# Fitting a minibinder to a molluscan phosphomevalonate kinase

This site on a molluscan phosphomevalonate kinase poses a mixed chemical problem. It presents a strand with backbone groups available for hydrogen bonding, a greasy helical face, and charged side chains around the rim. A binder must cover the hydrophobic surface while replacing the hydrogen bonds that polar groups otherwise make with water. All structures and mutational effects here come from computational prediction, with nothing measured.

Target: MTPKVIVVISGKRKTGKDFIANLLQERFSAELCAVLRLSGPLKSQFAKENELDIARLLDASQYKETYRKDMIRWGEEKRNKDPEYFCRLATSVSEADKDLWVISDARRTTDLQYFLRYYPQTTLTVRIEATQDVREERGFVFKSGWLKCNFR

Starting binder, 72 residues: MSVEEILRRVEDPEFVAEVARKYGDYIKRELLRRYGIKMVISAGGGPEGRSAAEEALAVLLLAVAEFLEERQ

The two are predicted to dock like this:
């Protein structure tokens, strides 16, 4: 149940952090690499506590939109009471029984501290910055072309 | 190199050091030059001796280097 390698990726929007996470999963495949999103257990746990249809929250755009604001508020309340809650849920699922974890959406300092506290021997933290953020050279510093090729 | 071979090889501290020497600066330069991406890497709080965070670093560097070489 303990992975050999944990990479915790953080960064602002538009910095390419999904680029690095996707690169790792493609290289190691889903059999050996779990991309863990801390937002993932939010929807499933919210559905469980409110007796909602999880599949429809994931698929049905209208059903999901009906509950979106409530899910956001619920998630914020959970994090304020227990900043480790979603990290604990994300790492406790069967899909996390892999050699490599990539945490692709760490957003709070407490998210990073969770992995450094409970997995200190295996955790690498990686912060992604885009120099284009600082310069703002043209509204698409990510270049739409290579972003379109990013599906791998 | 196969995924299983990578995970085995990174247990060797000399291999990890070689990967960091060979690919560390290369990856930083090429990600920045090609994609405008700056990676800032911090080791975990590994306590002593050979840090397992260096294994994670070698895994990351190998994957990124392979990607960059395939896209030359």
């Amino acid at each position: 149940m303990t992975p050999k390698v944990i990479v915790v990726i953080s960064g602002k929007r538009k910095t390419g952090k999904d680029f690095i996470a996707n690169l790792l999963q493609e290289r190691f495949s889903a059999e050996l690499c779990a991309v863990l999103r801390l937002s993932g257990p939010l929807k499933s746990q919210f559905a469980k506590e409110n007796e909602l249809d999880i599949a429809r929250l994931l698929d049905a755009s209208q059903y999901k939109e009906t509950y979106r604001k409530d899910m956001i508020r619920w998630g914020e309340e959970k994090r304020n009471k227990d900043p480790e809650y979603f990290c604990r849920l994300a790492t406790s699922v069967s899909e996390a029984d892999k050699d490599l974890w990539v945490i692709s959406d760490a957003r709070r300092t407490t998210d990073l501290q969770y992995f450094l506290r409970y997995y200190p021997q295996t955790t690498l933290t990686v912060r992604i910055e885009a120099t284009q953020d600082v310069r703002e050279e043209r509204g698409f510093v990510f270049k739409s072309g290579w972003l379109k090729c990013n599906f791998r | 190199m196969s995924v299983e071979e990578i995970l085995r090889r990174v247990e060797d501290p000399e291999f990890v050091a070689e990967v960091a020497r060979k690919y560390g600066d290369y990856i930083k330069r090429e990600l920045l030059r090609r994609y405008g991406i700056k990676m800032v890497i911090s080791a975990g709080g590994g306590p002593e001796g050979r840090s397992a965070a260096e294994e994670a670093l070698a895994v990351l560097l190998l994957a990124v280097a392979e990607f960059l070489e395939e896209r030359q």

The binder pairs its strand with target T125–E129 and lays its third helix against target L23, L24, R27 and F28. Each candidate is made from the best design so far, called the reference, and compared with it. Residues belong to the binder unless marked as the target's.

## 1. I37H + P47N

I37, at the start of the binder's strand, rests against target F19, while loop residue P47 has no steady partner. The pair is predicted to be very harmful, and no reliable pose emerges. A polar histidine may suit this greasy spot poorly, though losing proline could also loosen the loop.

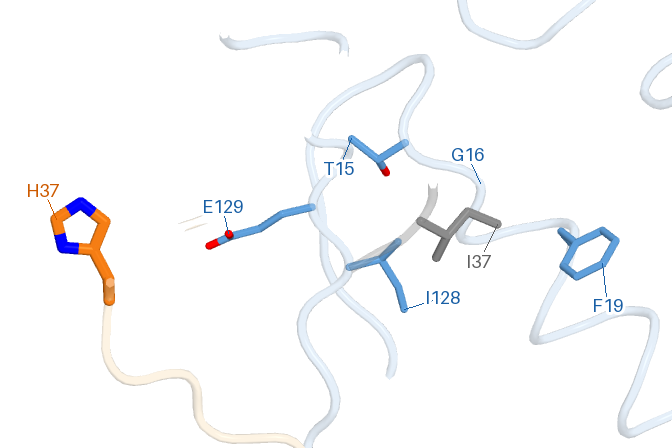
I37H is overlaid on the reference pose near target F19 and I128, with the old side chain gray, the new one orange and target residues blue. Throughout, dashed lines are the polar contacts of just the one model drawn; the discussion ignores those that don't recur across predictions.

## 2. I37L + A52G + V59I

I37 touches target F19, and in the third helix A52 meets target Q121 and V59 meets target F28. Computed binding goes up, making this the new reference.

In a shifted pose, L37 also reaches target A130, I59 adds target V5, and the backbones of G52 and A53 hydrogen-bond to target Q121. M39 and I41 pick up target F140. Fuller packing and a closer backbone approach at glycine are both plausible causes, but their shares cannot be separated.

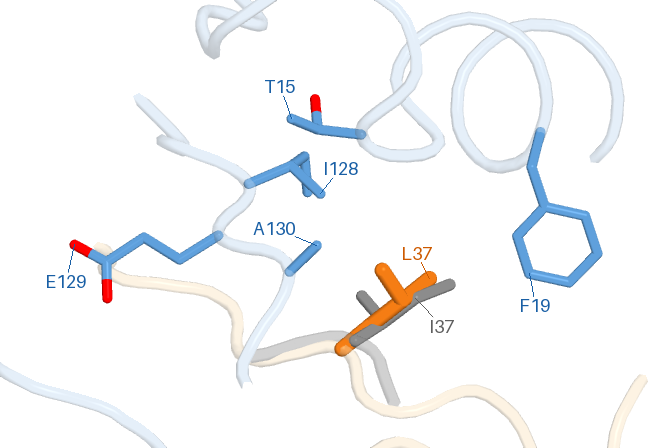
I37L appears near target F19 and A130, with the old binder overlaid on the new pose.

## 3. A43T + F67H

A43 ends the strand against target W146 and L147, and F67 in the third helix covers target F19 and L23. These mutations are predicted to be harmless but bring no gain, so the reference stays. T43 retains only target W146, while H67 keeps both partners. A flat ring may suffice there even when it is more polar.

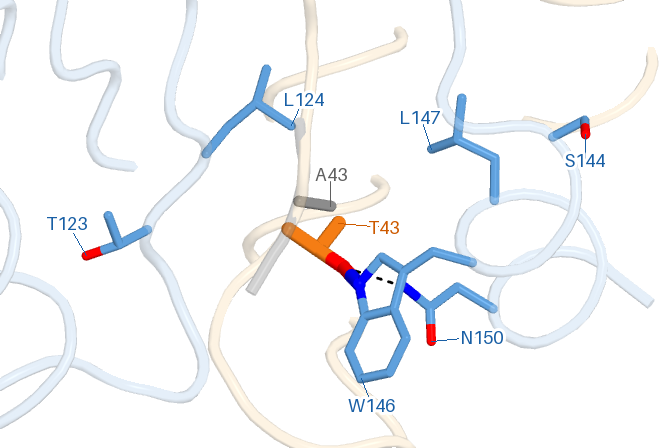
A43T is shown beside target W146 and L147.

## 4. K28R + A63L

K28, in the second helix, hydrogen-bonds to the backbone of target E137 and lies against target G139 and F140. A63, in the third, touches target R27. Computed binding goes down, and the candidate is dropped.

R28 loses the hydrogen bond. L63 adds target L23, but I6 leaves target F28 and Y35 leaves target F19, suggesting that extra bulk may disturb packing elsewhere.

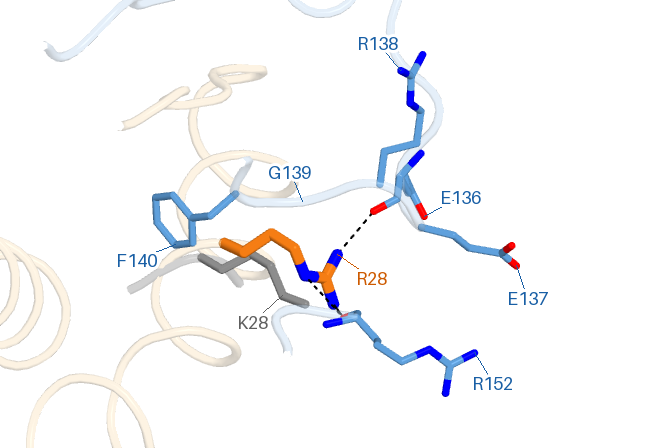
K28R is shown near target E137, G139 and F140.

## 5. A43R + I59H + L61M

A43 sits by target W146 and L147. In the third helix, I59 contacts target V5 and F28, and L61 contacts target F140. The set is predicted to be severely harmful, leaving no trustworthy pose to inspect. Placing charged arginine and polar histidine against hydrophobic partners is a likely cost.

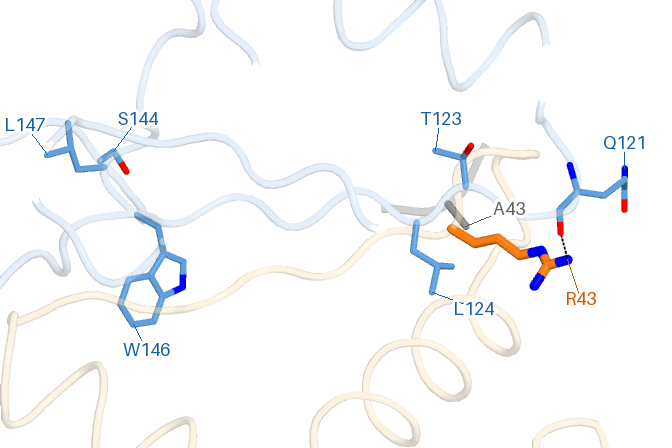
A43R is drawn near target W146 and L147.

## 6. G45E + G49A + E54R

Loop residue G45 grazes target P120, G49 grazes target P120 and Q121, and helical E54 rests on target L147. Computed binding holds about level, and the reference is unchanged.

The pose shifts, E45 and R54 find no steady partners, and M39 and I41 lose target F140. Tolerance of a charge reversal suggests that position 54 contributes little.

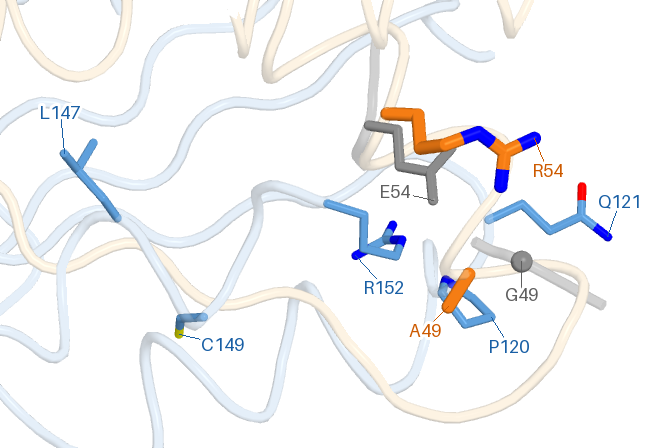
G49A and E54R appear with target P120, Q121 and L147.

## 7. Y35L + F67N

Y35, in the second helix, contacts target F19, and F67 spans target F19 and L23. Computed binding drops sharply. L35 still touches target F19, but N67 keeps only target L23. Removing both rings probably leaves the target's phenylalanine poorly covered, unlike the histidine in candidate 3.

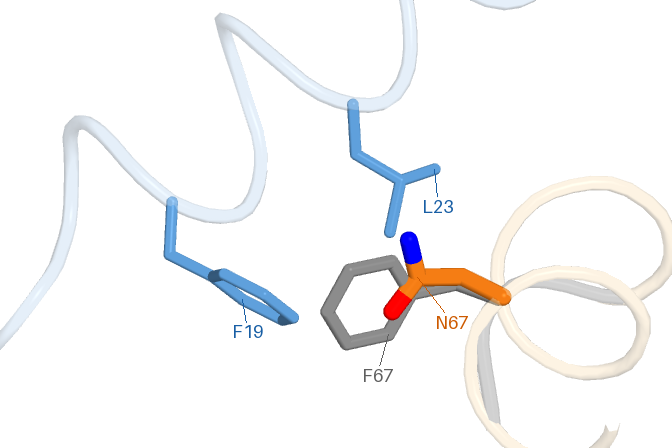
F67N is shown facing target F19 and L23.

## 8. G45H + E66L

G45 lies just within reach of target P120, while E66 in the third helix forms a salt bridge with target R27. The prediction is that this pair is very harmful.

The binder shifts, H45 merely brushes target L116, L66 has no lasting contact, and M1 loses its hydrogen bond to target R27. The missing salt bridge is the likelier cause, since position 45 accepted glutamate earlier.

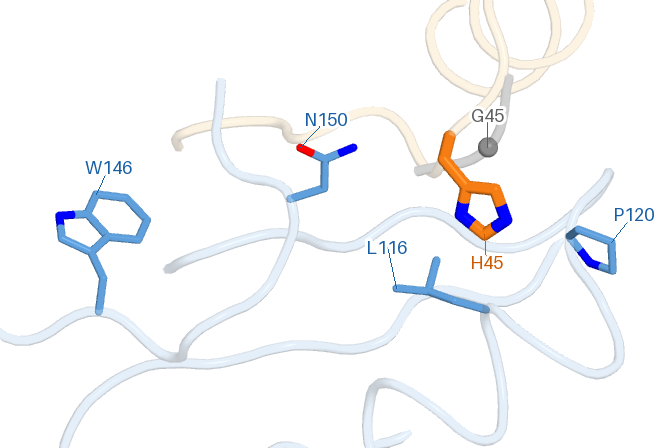
G45H is shown near target L116 and P120.

## 9. G36R + K38R + G52A

G36, just before the strand, makes a backbone hydrogen bond with target T131. K38 binds target E129 through both its backbone and a salt bridge, and G52 bonds to the backbone of target Q121. Together the mutations are predicted to be harmful.

Both arginines preserve the existing bonds. A52 instead rests on target T122, and neither it nor A53 bonds to target Q121. The restored methyl group may hold the helix away.

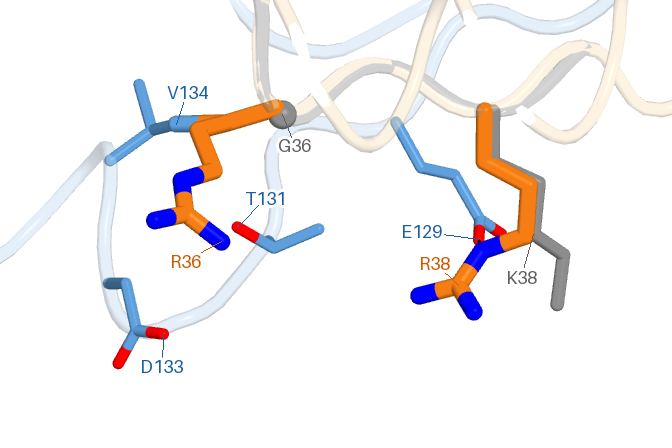
K38R and G36R appear near target E129 and T131, with the old binder overlaid on the new pose.

## 10. L37M + E54M + A56F

L37 contacts target F19 and A130, E54 touches target L147, and A56 in the third helix fits against target V5 and L124. Computed binding falls steeply.

M37 keeps target F19 and trades target A130 for target G16 and I128, while M54 only skims target L124. Both F56 and L57 lose target L124, suggesting that a ring is too large for alanine's place.

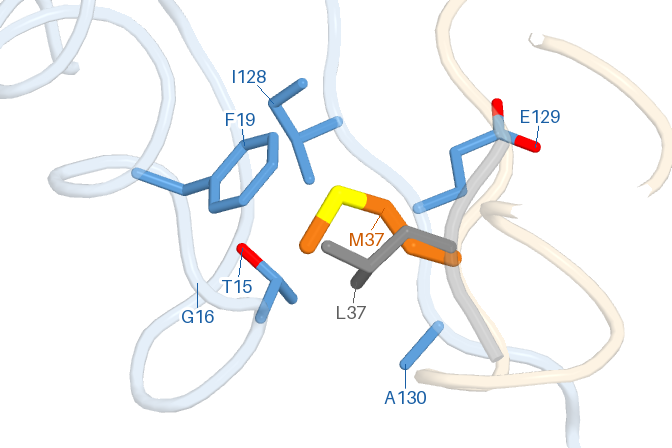
L37M is drawn among target G16, F19, I128 and A130.

## 11. L7Q + A53E

L7, in the first helix, lightly touches target F28, L32 and D99, and A53 bonds to the backbone of target Q121. This combination is predicted to be highly harmful, and the complex has no dependable pose. Glutamate may be hard to accommodate so near the target, or glutamine may weaken hydrophobic packing.

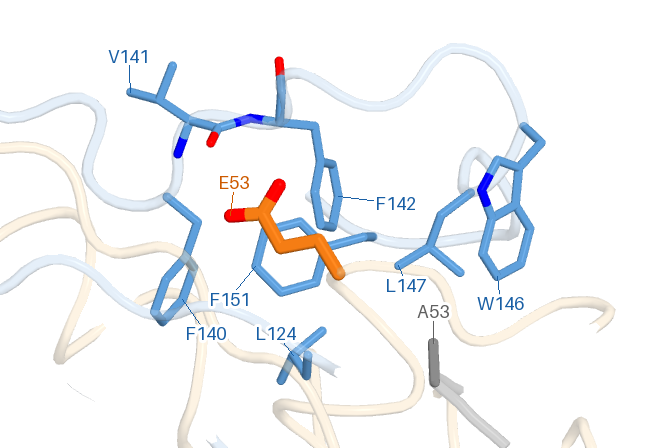
A53E is overlaid on the reference pose near target L124, F142 and L147.

## 12. L37I + G49A + G52E

L37 lies against target F19 and A130, G49 skims target P120 and Q121, and G52 hydrogen-bonds to target Q121. Down goes computed binding, so the reference stands.

I37 exchanges target A130 for target I128, A49 rests on target Q121, and E52 loses the backbone bond. As in candidate 9, a side chain at 52 may obstruct close approach, although the reversion at 37 could contribute.

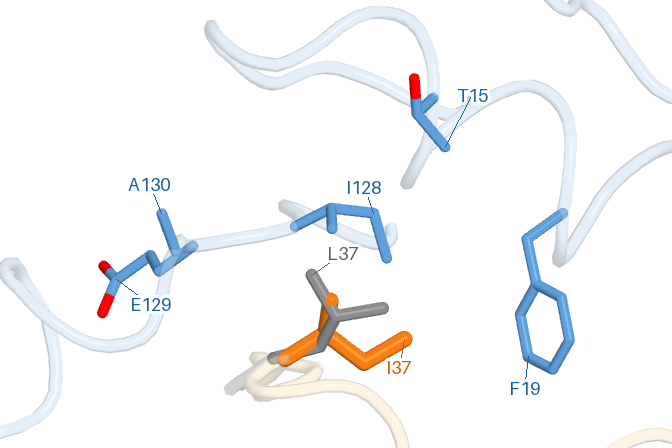
L37I is shown with target F19, I128 and A130.

## 13. E54Q + A56L

E54 contacts target L147, and A56 nestles against target V5 and L124. A large fall in computed binding follows.

Q54 has no steady partner. L56 adds target T122, but the pose moves and G52 and A53 lose their bonds to target Q121. Since position 54 tolerated arginine, crowding at 56 is the better explanation, consistent with candidate 10.

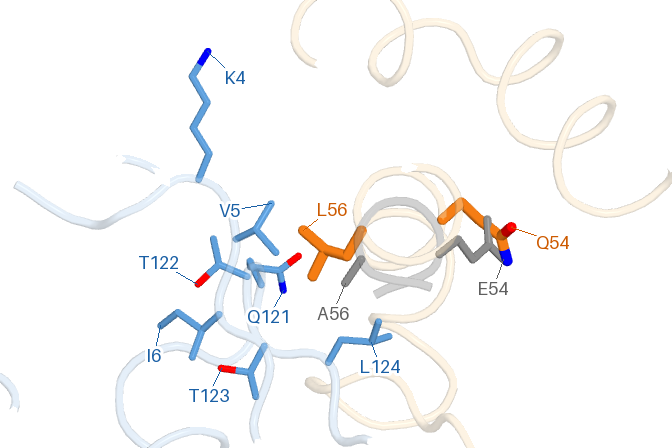
A56L and E54Q appear with target V5, Q121, T122 and L124.

## 14. I41Y + R50V + E54V

Strand residue I41 contacts target L124, V126 and F140, loop residue R50 lies on target W146, and E54 meets target L147. These mutations are predicted to be harmful.

Neither valine holds a contact, Y41 loses target F140, and the pose shifts. Tyrosine may fit poorly, but similar contact losses were tolerated in candidate 6, so the cause is uncertain.

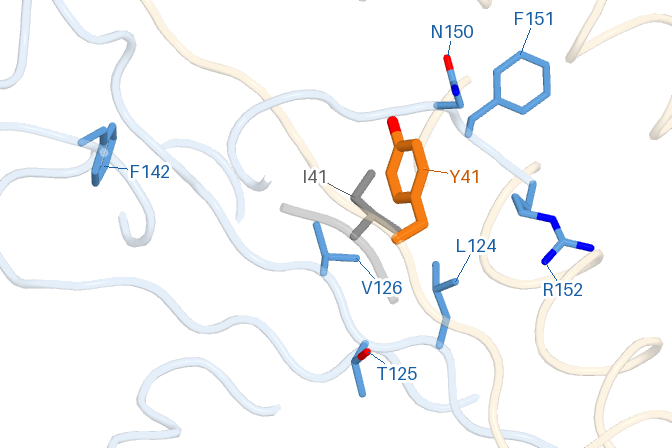
I41Y is shown beside target L124, V126 and F142.

## 15. V3G + F67Y

V3, in the first helix, contacts target F28 and L32, while F67 covers target F19 and L23. The pair is predicted to be helpful and becomes the reference.

Y67 keeps both partners. G3 only grazes the target, but E4 now meets target L32 and L7 settles on target F28 and L32. Removing valine may let the helix reseat, though those contacts also appeared in candidate 8 and cannot alone explain the gain.

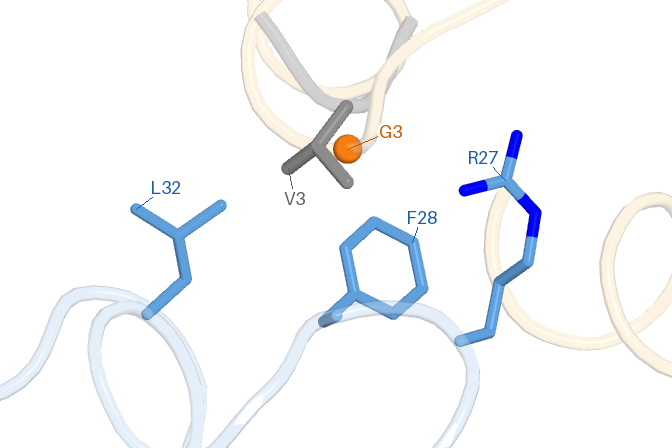
V3G is shown near target R27, F28 and L32.

## 16. Y35P + K38R + I41F

Y35 touches target F19. K38 pairs with target E129 and lies along target T131, R138 and G139, while I41 contacts target L124, V126 and F140. Computed binding goes far down, with no credible pose. Proline could distort the helix leading into the strand, and phenylalanine could crowd position 41.

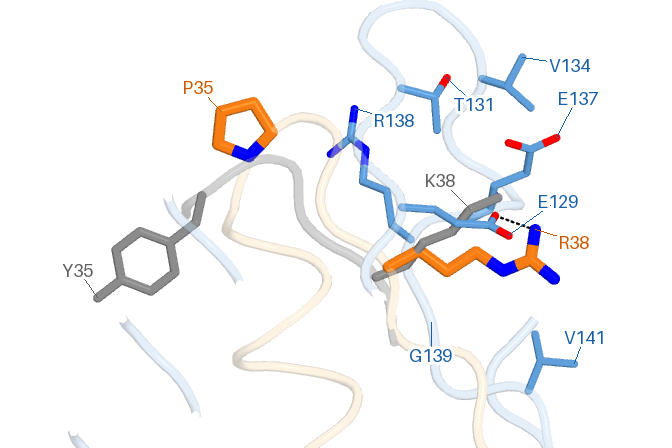
K38R and Y35P appear with target E129, T131 and R138.

## The resulting design

Candidate 15 is the best overall, carrying V3G + I37L + A52G + V59I + F67Y. Its interface is modelled with confidence, and its predicted binding is far better than that of the start.

Final binder: MSGEEILRRVEDPEFVAEVARKYGDYIKRELLRRYGLKMVISAGGGPEGRSGAEEALAILLLAVAEYLEERQ

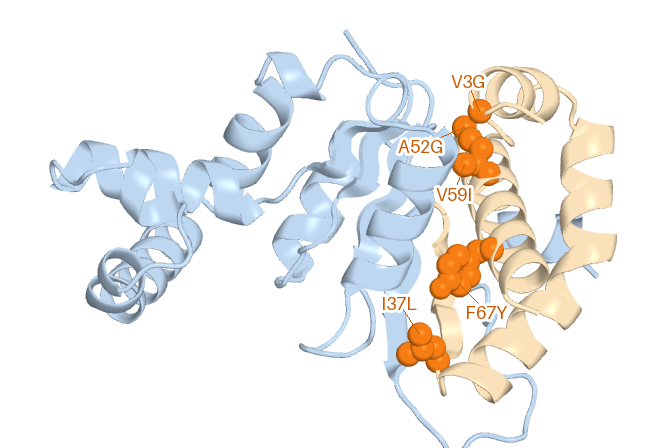
The final complex shows the target in pale blue, the binder in pale orange and side chains that differ from the start as orange spheres.

## What this target wants

The predictions favor a binder strand whose backbone pairs with target T125, R127 and E129, with a positive side chain at 38 for target E129. Aliphatic residues at 37, 39 and 41 cover the adjoining hydrophobic surface. On the target's helical face, they favor rings at 35 and 67 over target F19, isoleucine at 59 against target V5 and F28, and an acid at 66 for target R27.

Small residues are favored where the third helix approaches target Q121 and L124: glycine at 52 and alanine at 53 and 56. Positions 45, 49 and 54 appear more forgiving. The predictions argue against bulk at 56, rings at 41, polar side chains at 37 or 59, and loss of the salt bridge at 66. Because every candidate combines mutations, each single-position preference remains an inference.